# Editing a nanobody against a Vibrio TusA family protein

The target is a TusA family sulfurtransferase from Vibrio, with this sequence: MKLKQLDAKSVKCPDLTVVVRRFIFREIASDCVAHVITCEPLSTERISHMVHQLEWELLSQHVENGEYHFLIRKP

The starting binder is a nanobody (VHH): QVQLVESGGGLVQAGGSLRLSCAASGRTISTYTMGWFRQAPGKERDIVAAILGSTSIKYYADSVKGRFTISRDNAKNTVYLQMNSLKPEDTAVYYCNAQLPNTVYGSGYESWGQGTQVTVSS

The site lies mostly on the target's β-strands. The nanobody's framework meets target Met1 and Leu3, while CDR1 reaches Gln5 and CDR3 runs alongside the stretch from Leu3 to Asp7. CDR2 covers a neighbouring patch that includes target His35, His62, Glu64, His69 and Leu71. Numbering is sequential along each chain, with no antibody scheme applied.

All structures and binding effects here are model predictions, so experiments might show something different. Each trial edits the parent sequence, the best design so far, and is compared with it.

## Trial 1: S56T and S107P

Ser56 in CDR2 hydrogen-bonds to target Glu64 through both backbone and side chain. Ser107 in CDR3 has no lasting contact with the target.

Predicted affinity is higher, and both edits enter the parent sequence. Thr56 keeps the hydrogen bonds and also rests against Glu64, plausibly because threonine retains the hydroxyl while adding a methyl group. Pro107 stays clear of the target. It might stiffen its loop, but the two effects cannot be separated.

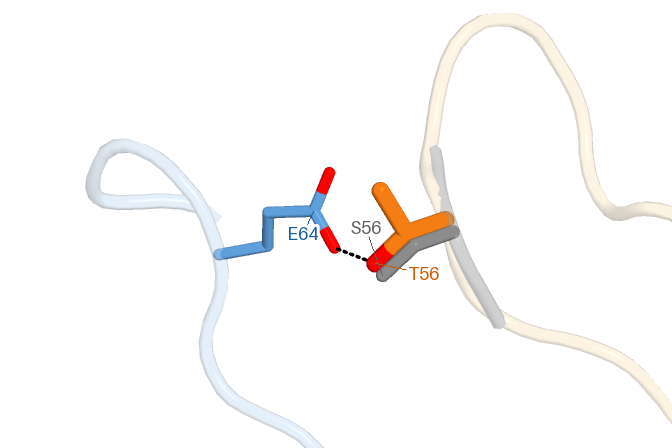
S56T beside target Glu64, with the old side chain in gray, the new one in orange and target residues in blue. Each close-up shows one of several predicted models, with close polar atoms joined by dashes; the text goes by what most predictions agree on, which may be fewer bonds.

## Trial 2: T55S, N102L and Y105E

Binder Thr55 lies against target Glu64, and Tyr105 grazes Ser10. Asn102 pairs its backbone with those of target Gln5 and Asp7, and makes a further hydrogen bond to the Gln5 backbone.

The variant scores far below the parent. Leu102 keeps the backbone pairing and reaches target Phe23, but its nonpolar side chain cannot supply the further bond. Ser55 only brushes the target, and Glu105 makes no stable contact. These losses seem to outweigh new contacts from binder Pro101 to Leu6 and Thr103 to Asp7.

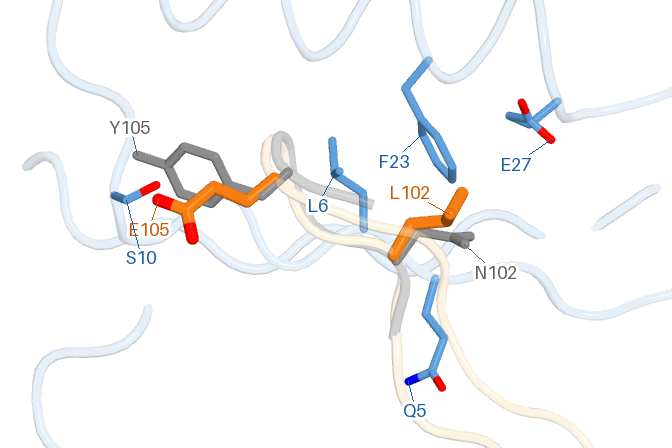
N102L and Y105E with target Gln5, Leu6, Ser10, Phe23 and Glu27.

## Trial 3: L52F and I57F

In CDR2, Leu52 touches target His35 and Leu71, while Ile57 touches His62 and His69.

Together the edits are predicted to be helpful, and both are carried forward. Each phenylalanine keeps its predecessor's partners. Phe52 adds target Leu3, and Phe57 adds Ser60, Gln61 and Leu71. Broad, flat rings probably cover this surface of leucines and histidines more fully than branched side chains do.

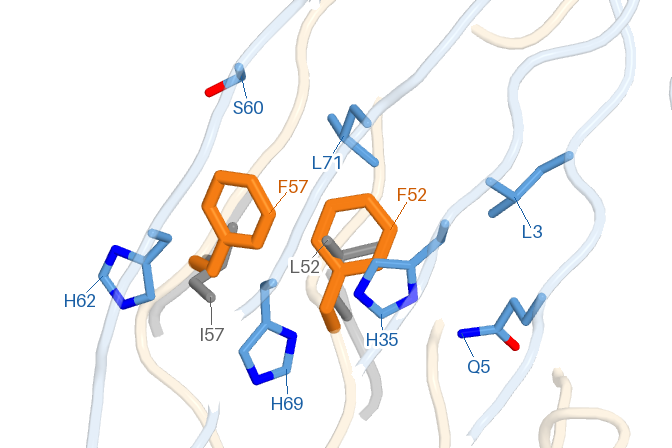
L52F and I57F among target Leu3, His35, Ser60, His62, His69 and Leu71.

## Trial 4: P101H and T103W

Pro101 in CDR3 sits against target Gln5, Leu6 and Asp7. Nearby, binder Thr103 lightly touches Leu6 and Asp7.

Predicted affinity is much lower. His101 hydrogen-bonds to Gln5 but loses Leu6 and Asp7, while Trp103 leans on Asp7. Binder Asn102, between the edits, loses its backbone pairing with Gln5, suggesting that the larger residues distort the loop.

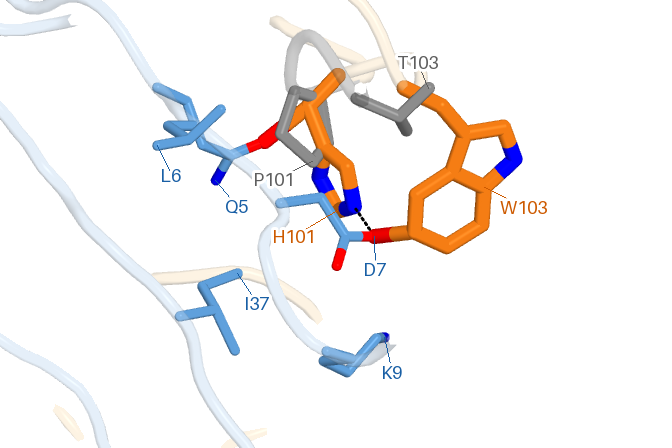
P101H and T103W near target Gln5, Leu6 and Asp7.

## Trial 5: F52N and T103G

Binder Phe52 covers target Leu3, His35 and Leu71, whereas Thr103 has only slight contact with Leu6 and Asp7.

This pair is predicted to be very harmful. No reliable binding pose emerges, so the new contacts are unknown. A small polar amide is probably a poor substitute for a ring between leucines, and glycine may loosen CDR3.

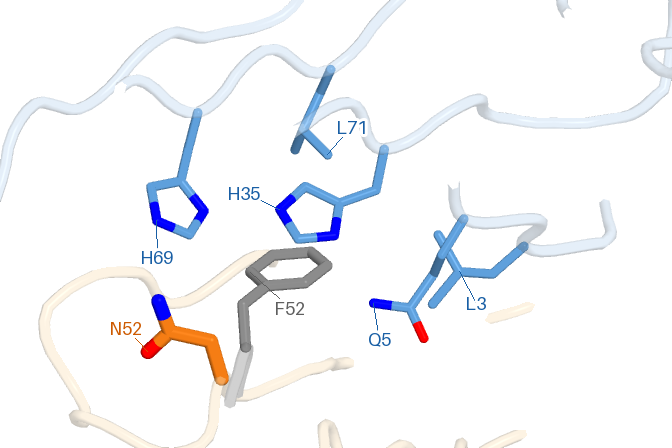
F52N, laid onto the earlier design's pose, near target Leu3, His35 and Leu71.

## Trial 6: F52M and L100F

The Phe52 ring, which spans target Leu3, His35 and Leu71, becomes a flexible methionine. Binder Leu100, which skims Gln5, becomes aromatic.

The design scores below the parent. Met52 holds His35 and Leu71 but misses Leu3, and Phe100 finds no steady partner. Framework Arg45 also loses a backbone hydrogen bond to target Met1. Hydrophobicity alone may be insufficient at position 52, though the other edit could contribute.

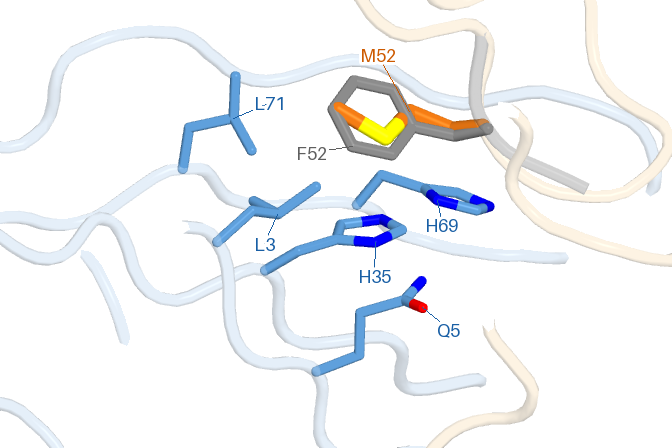
F52M with target Leu3, His35 and Leu71.

## Trial 7: T33S and F52L

Thr33 in CDR1 both hydrogen-bonds to target Gln5 and nestles against it. The second edit returns Phe52, the partner of Leu3, His35 and Leu71, to its starting leucine.

Predicted affinity falls sharply. Ser33 keeps the hydrogen bond but loses the close fit, and Leu52 falls short of Leu3. Binder Thr55 gains target His69 as Phe57 loses it, and the bond from Arg45 to Met1 disappears. Trimming both side chains likely leaves the interface less well filled.

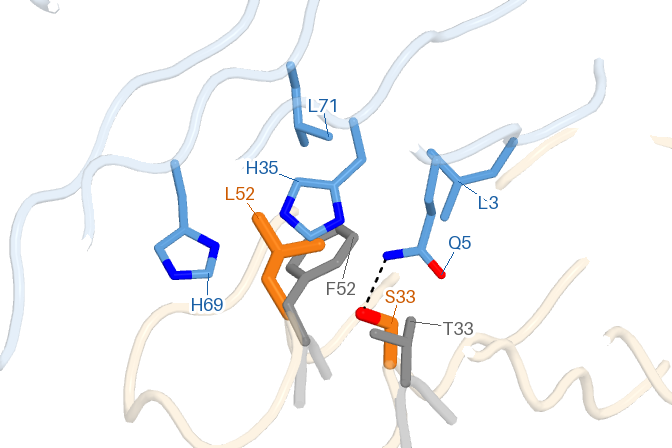
T33S and F52L near target Leu3, Gln5, His35 and Leu71.

## Trial 8: F52P, Y59R and P101S

Binder Phe52 and Tyr59 share target Leu71, with Phe52 also reaching Leu3 and His35. Pro101 lines the target from Gln5 to Asp7.

The combination scores far below the parent, and the complex cannot be modelled with confidence. Proline could bend the CDR2 backbone, arginine brings charge next to a leucine, and serine frees a constrained part of CDR3. Any of these might be responsible.

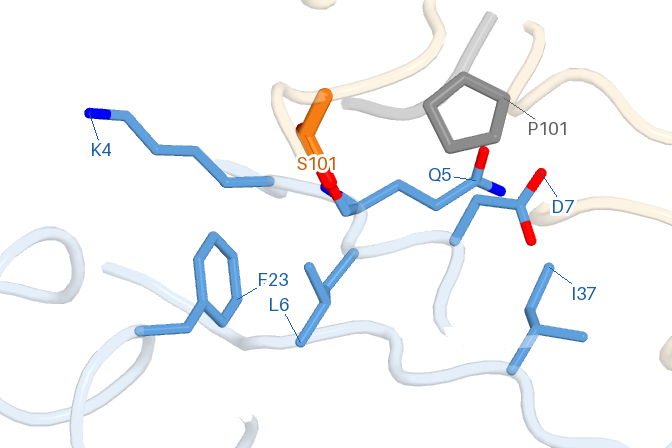
P101S beside target Gln5, Leu6 and Asp7.

## Trial 9: F52W and Y59A

These edits enlarge binder Phe52, which touches Leu3, His35 and Leu71, and shrink Tyr59, which touches Leu71.

Predicted affinity is far lower. Trp52 gains a hydrogen bond to target His35 and retains Leu71, but loses Leu3. Ala59 scarcely reaches Leu71, and binder Phe57 loses Ser60. The new bond apparently cannot make up for poorer coverage of the leucines.

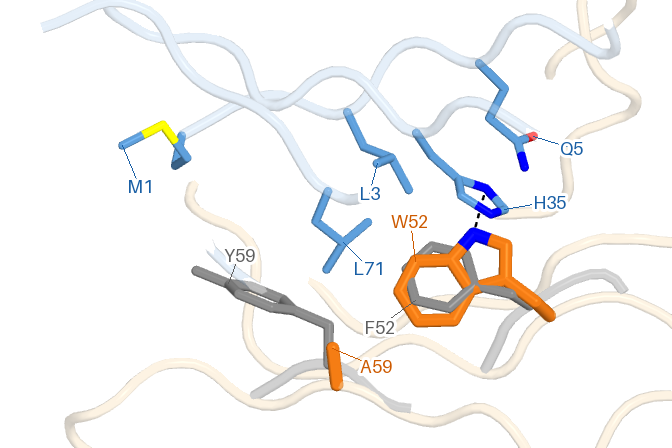
F52W and Y59A with target Leu3, His35 and Leu71.

## Trial 10: T56G and F57I

Binder Thr56 hydrogen-bonds to target Glu64, and Phe57 spreads over Ser60, Gln61, His62, His69 and Leu71.

The edits are predicted to do substantial harm, leaving no trustworthy pose. Glycine removes the hydroxyl and adds flexibility, while isoleucine gives up the broad ring. Ile57 was compatible with the starting pose, so suspicion falls on Gly56 or the combination.

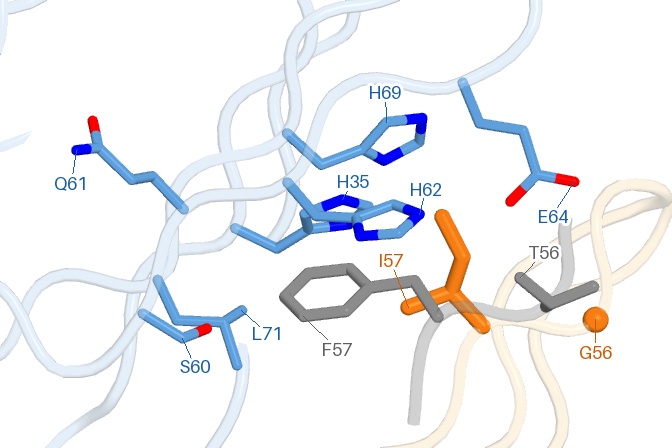
T56G and F57I near target Ser60, His62, Glu64, His69 and Leu71.

## Trial 11: T56H, P101H and Y105L

In the parent, Thr56 bonds to target Glu64, Pro101 rests along Gln5 to Asp7, and Tyr105 brushes Ser10.

The variant scores far lower, and its placement on the target is uncertain. Histidine may be too bulky to copy threonine's bonding geometry, and His101 already accompanied weakened backbone pairing in trial 4. CDR2 and CDR3 may both be disturbed.

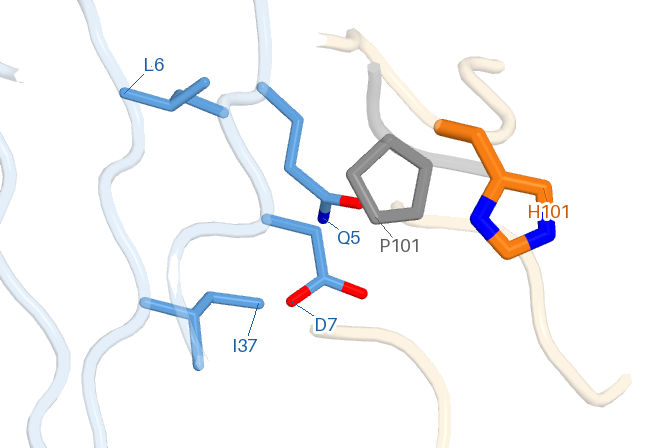
P101H alongside target Gln5, Leu6, Asp7 and Ile37.

## Trial 12: L100I, P101I and V104S

All these edits fall in CDR3. Leu100 grazes target Gln5, Pro101 contacts Gln5 to Asp7, and Val104 sits loosely near Leu6, Asp7, Ser10, Val11 and Val19.

A large drop in affinity is predicted. Ile100 has no stable contact, Ile101 keeps only Gln5, and Ser104 gains a hydrogen bond to the Asp7 backbone. Unedited Asn102 loses its bonds to both Gln5 and Asp7. As in trial 4, proline's ring may be what holds the adjacent backbone in position.

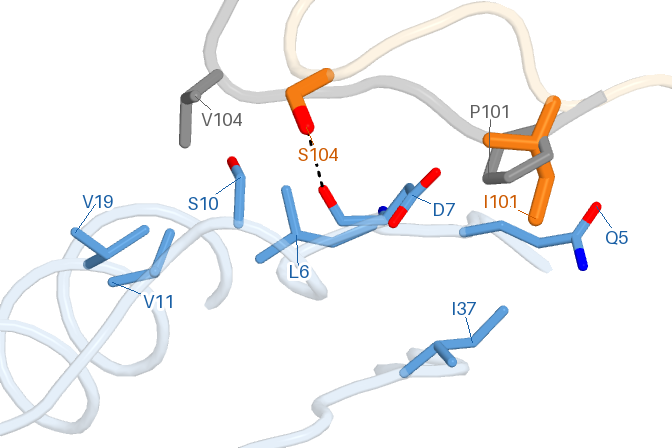
P101I and V104S with target Gln5, Leu6, Asp7, Ser10, Val11 and Val19.

## Trial 13: A50R, S54P and P101Y

In CDR2, Ala50 just reaches target Leu3 and Ser54 just reaches Glu64. In CDR3, Pro101 fits against Gln5, Leu6 and Asp7.

This set is predicted to be very harmful and yields no dependable pose. Arginine may crowd Leu3, proline may reshape CDR2, and tyrosine may not fit the space at position 101. The trial cannot distinguish these explanations.

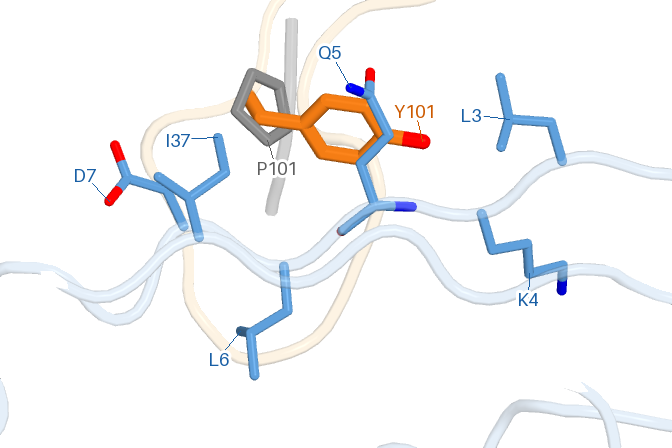
P101Y, laid onto the earlier design's pose, near target Gln5, Leu6 and Asp7.

## Trial 14: F52L and P101Y

Binder Phe52 contacts target Leu3, His35 and Leu71, while Pro101 contacts Gln5 to Asp7.

Predicted affinity is again much lower, with no well-defined complex. Other designs containing Leu52 keep a pose, so Tyr101 is the likelier disruption, although it is never tested alone.

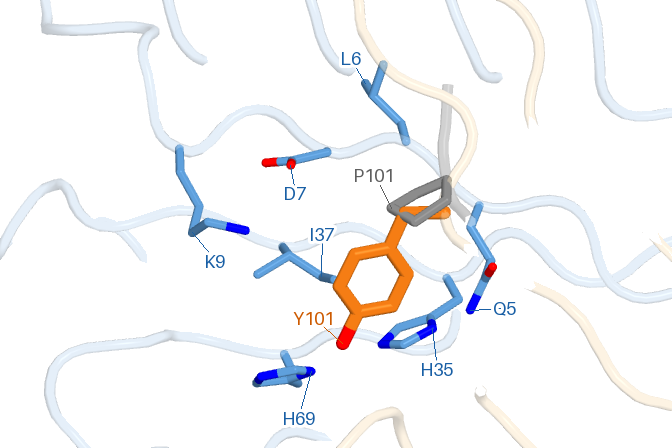
P101Y with target Gln5, Leu6, Asp7 and Ile37.

## Trial 15: Y59I, N102S and V104I

Binder Tyr59 lies on target Leu71, and Asn102 hydrogen-bonds to the backbone of Gln5 and Asp7. Val104 makes only glancing contacts, including with Val11 and Val19.

The variant scores above the parent and replaces it. Ile59 retains Leu71, so that contact does not appear to need a ring. Ser102 preserves asparagine's hydrogen bonds with a smaller polar side chain. The slightly longer Ile104 settles against Val11, and framework Asp46 fits more closely against target Met1. Added nonpolar contact with intact hydrogen bonding is a plausible explanation, but no single edit can be credited.

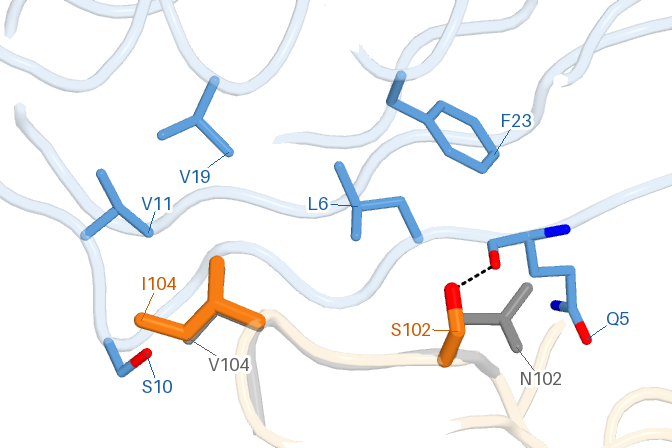
N102S and V104I near target Gln5, Ser10, Val11 and Val19.

## Trial 16: T33V, Q99E and S102V

Each original binder residue makes hydrogen bonds: Thr33 to target Gln5, Gln99 to the Leu3 backbone, and Ser102 to the backbone of Gln5 and Asp7.

The design scores far below the parent, without a credible pose. The valines lack hydroxyls, and glutamate lacks glutamine's amide donor. Removing these donors together probably undermines recognition of the target's first strand.

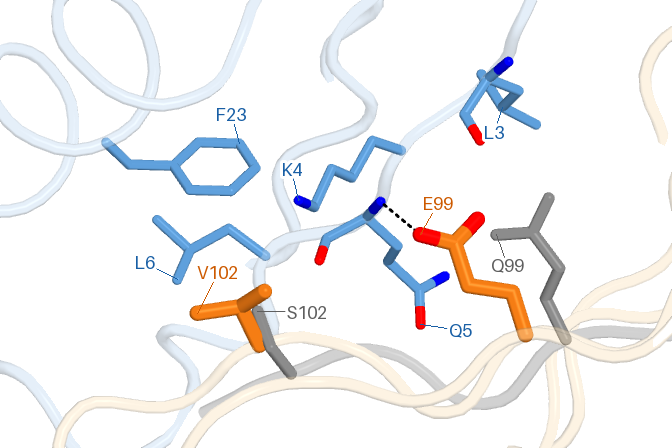
Q99E and S102V beside target Leu3, Lys4, Gln5 and Leu6.

## Trial 17: T33N and T103M

Binder Thr33 fits against target Gln5 and hydrogen-bonds to it. Thr103 lies at the margin of Leu6 and Asp7.

The pair is predicted to be strongly harmful, and the binding pose is unresolved. Asparagine is polar but may not reproduce threonine's compact fit. Methionine could also alter CDR3, and no contacts are available to settle the question.

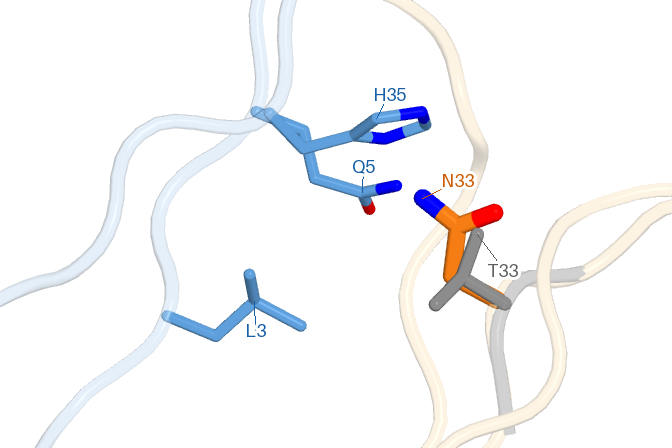
T33N, laid onto the earlier design's pose, near target Leu3, Gln5 and His35.

## Trial 18: S102H and Y105I

Binder Ser102 pairs with the backbone of target Gln5 and Asp7 and makes an extra bond to the Gln5 backbone. Tyr105 lightly touches Ser10.

Predicted affinity is lower. Like leucine in trial 2, His102 retains the pairing and reaches target Phe23 but loses the extra bond. Ile105 has no persistent contact. Reaching Phe23 seems a poor trade, although both trials also remove Tyr105.

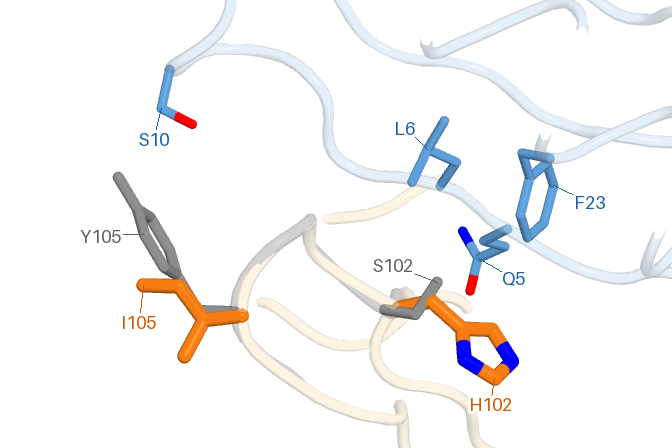
S102H and Y105I with target Gln5, Leu6, Ser10 and Phe23.

## What this target wants from a binder

The best design comes from trial 15 and carries L52F, S56T, I57F, Y59I, N102S, V104I and S107P. It has a confidently modelled interface and much higher predicted affinity than the start.

Its sequence is: QVQLVESGGGLVQAGGSLRLSCAASGRTISTYTMGWFRQAPGKERDIVAAIFGSTTFKIYADSVKGRFTISRDNAKNTVYLQMNSLKPEDTAVYYCNAQLPSTIYGPGYESWGQGTQVTVSS

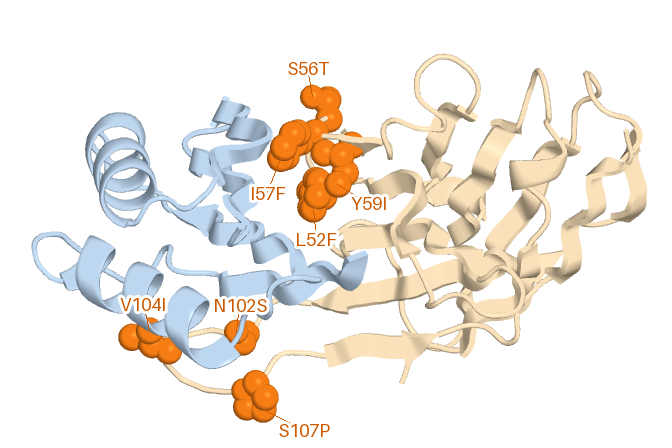
The final complex, with the target in pale blue, the binder in pale orange and side chains that differ from the start as orange spheres.

In CDR2, the predictions favor phenylalanine at position 52 to span target Leu3, His35 and Leu71, and at 57 to cover Ser60, His62, His69 and Leu71. They also favor threonine at 56 for bonding to Glu64, supported by Thr55, and a substantial nonpolar side chain such as isoleucine at 59.

Along the target's first strand, the preferred pattern is Thr33 against Gln5, Gln99 bonded to the Leu3 backbone, and Pro101 followed by a small polar serine or asparagine at 102. Just beyond it, Ile104 meets target Val11. Framework Asp46 and Ile47 hold target Met1, while binder Glu44 sits near the like-charged target Asp31, a possible repulsion left untested.

The predictions argue against replacing Pro101 or Phe52, removing the hydrogen-bond donors at 33, 56, 99 and 102, or adding bulk at 102 to reach Phe23. Since every trial combines edits, these preferences are inferences, best supported where the same pattern recurs.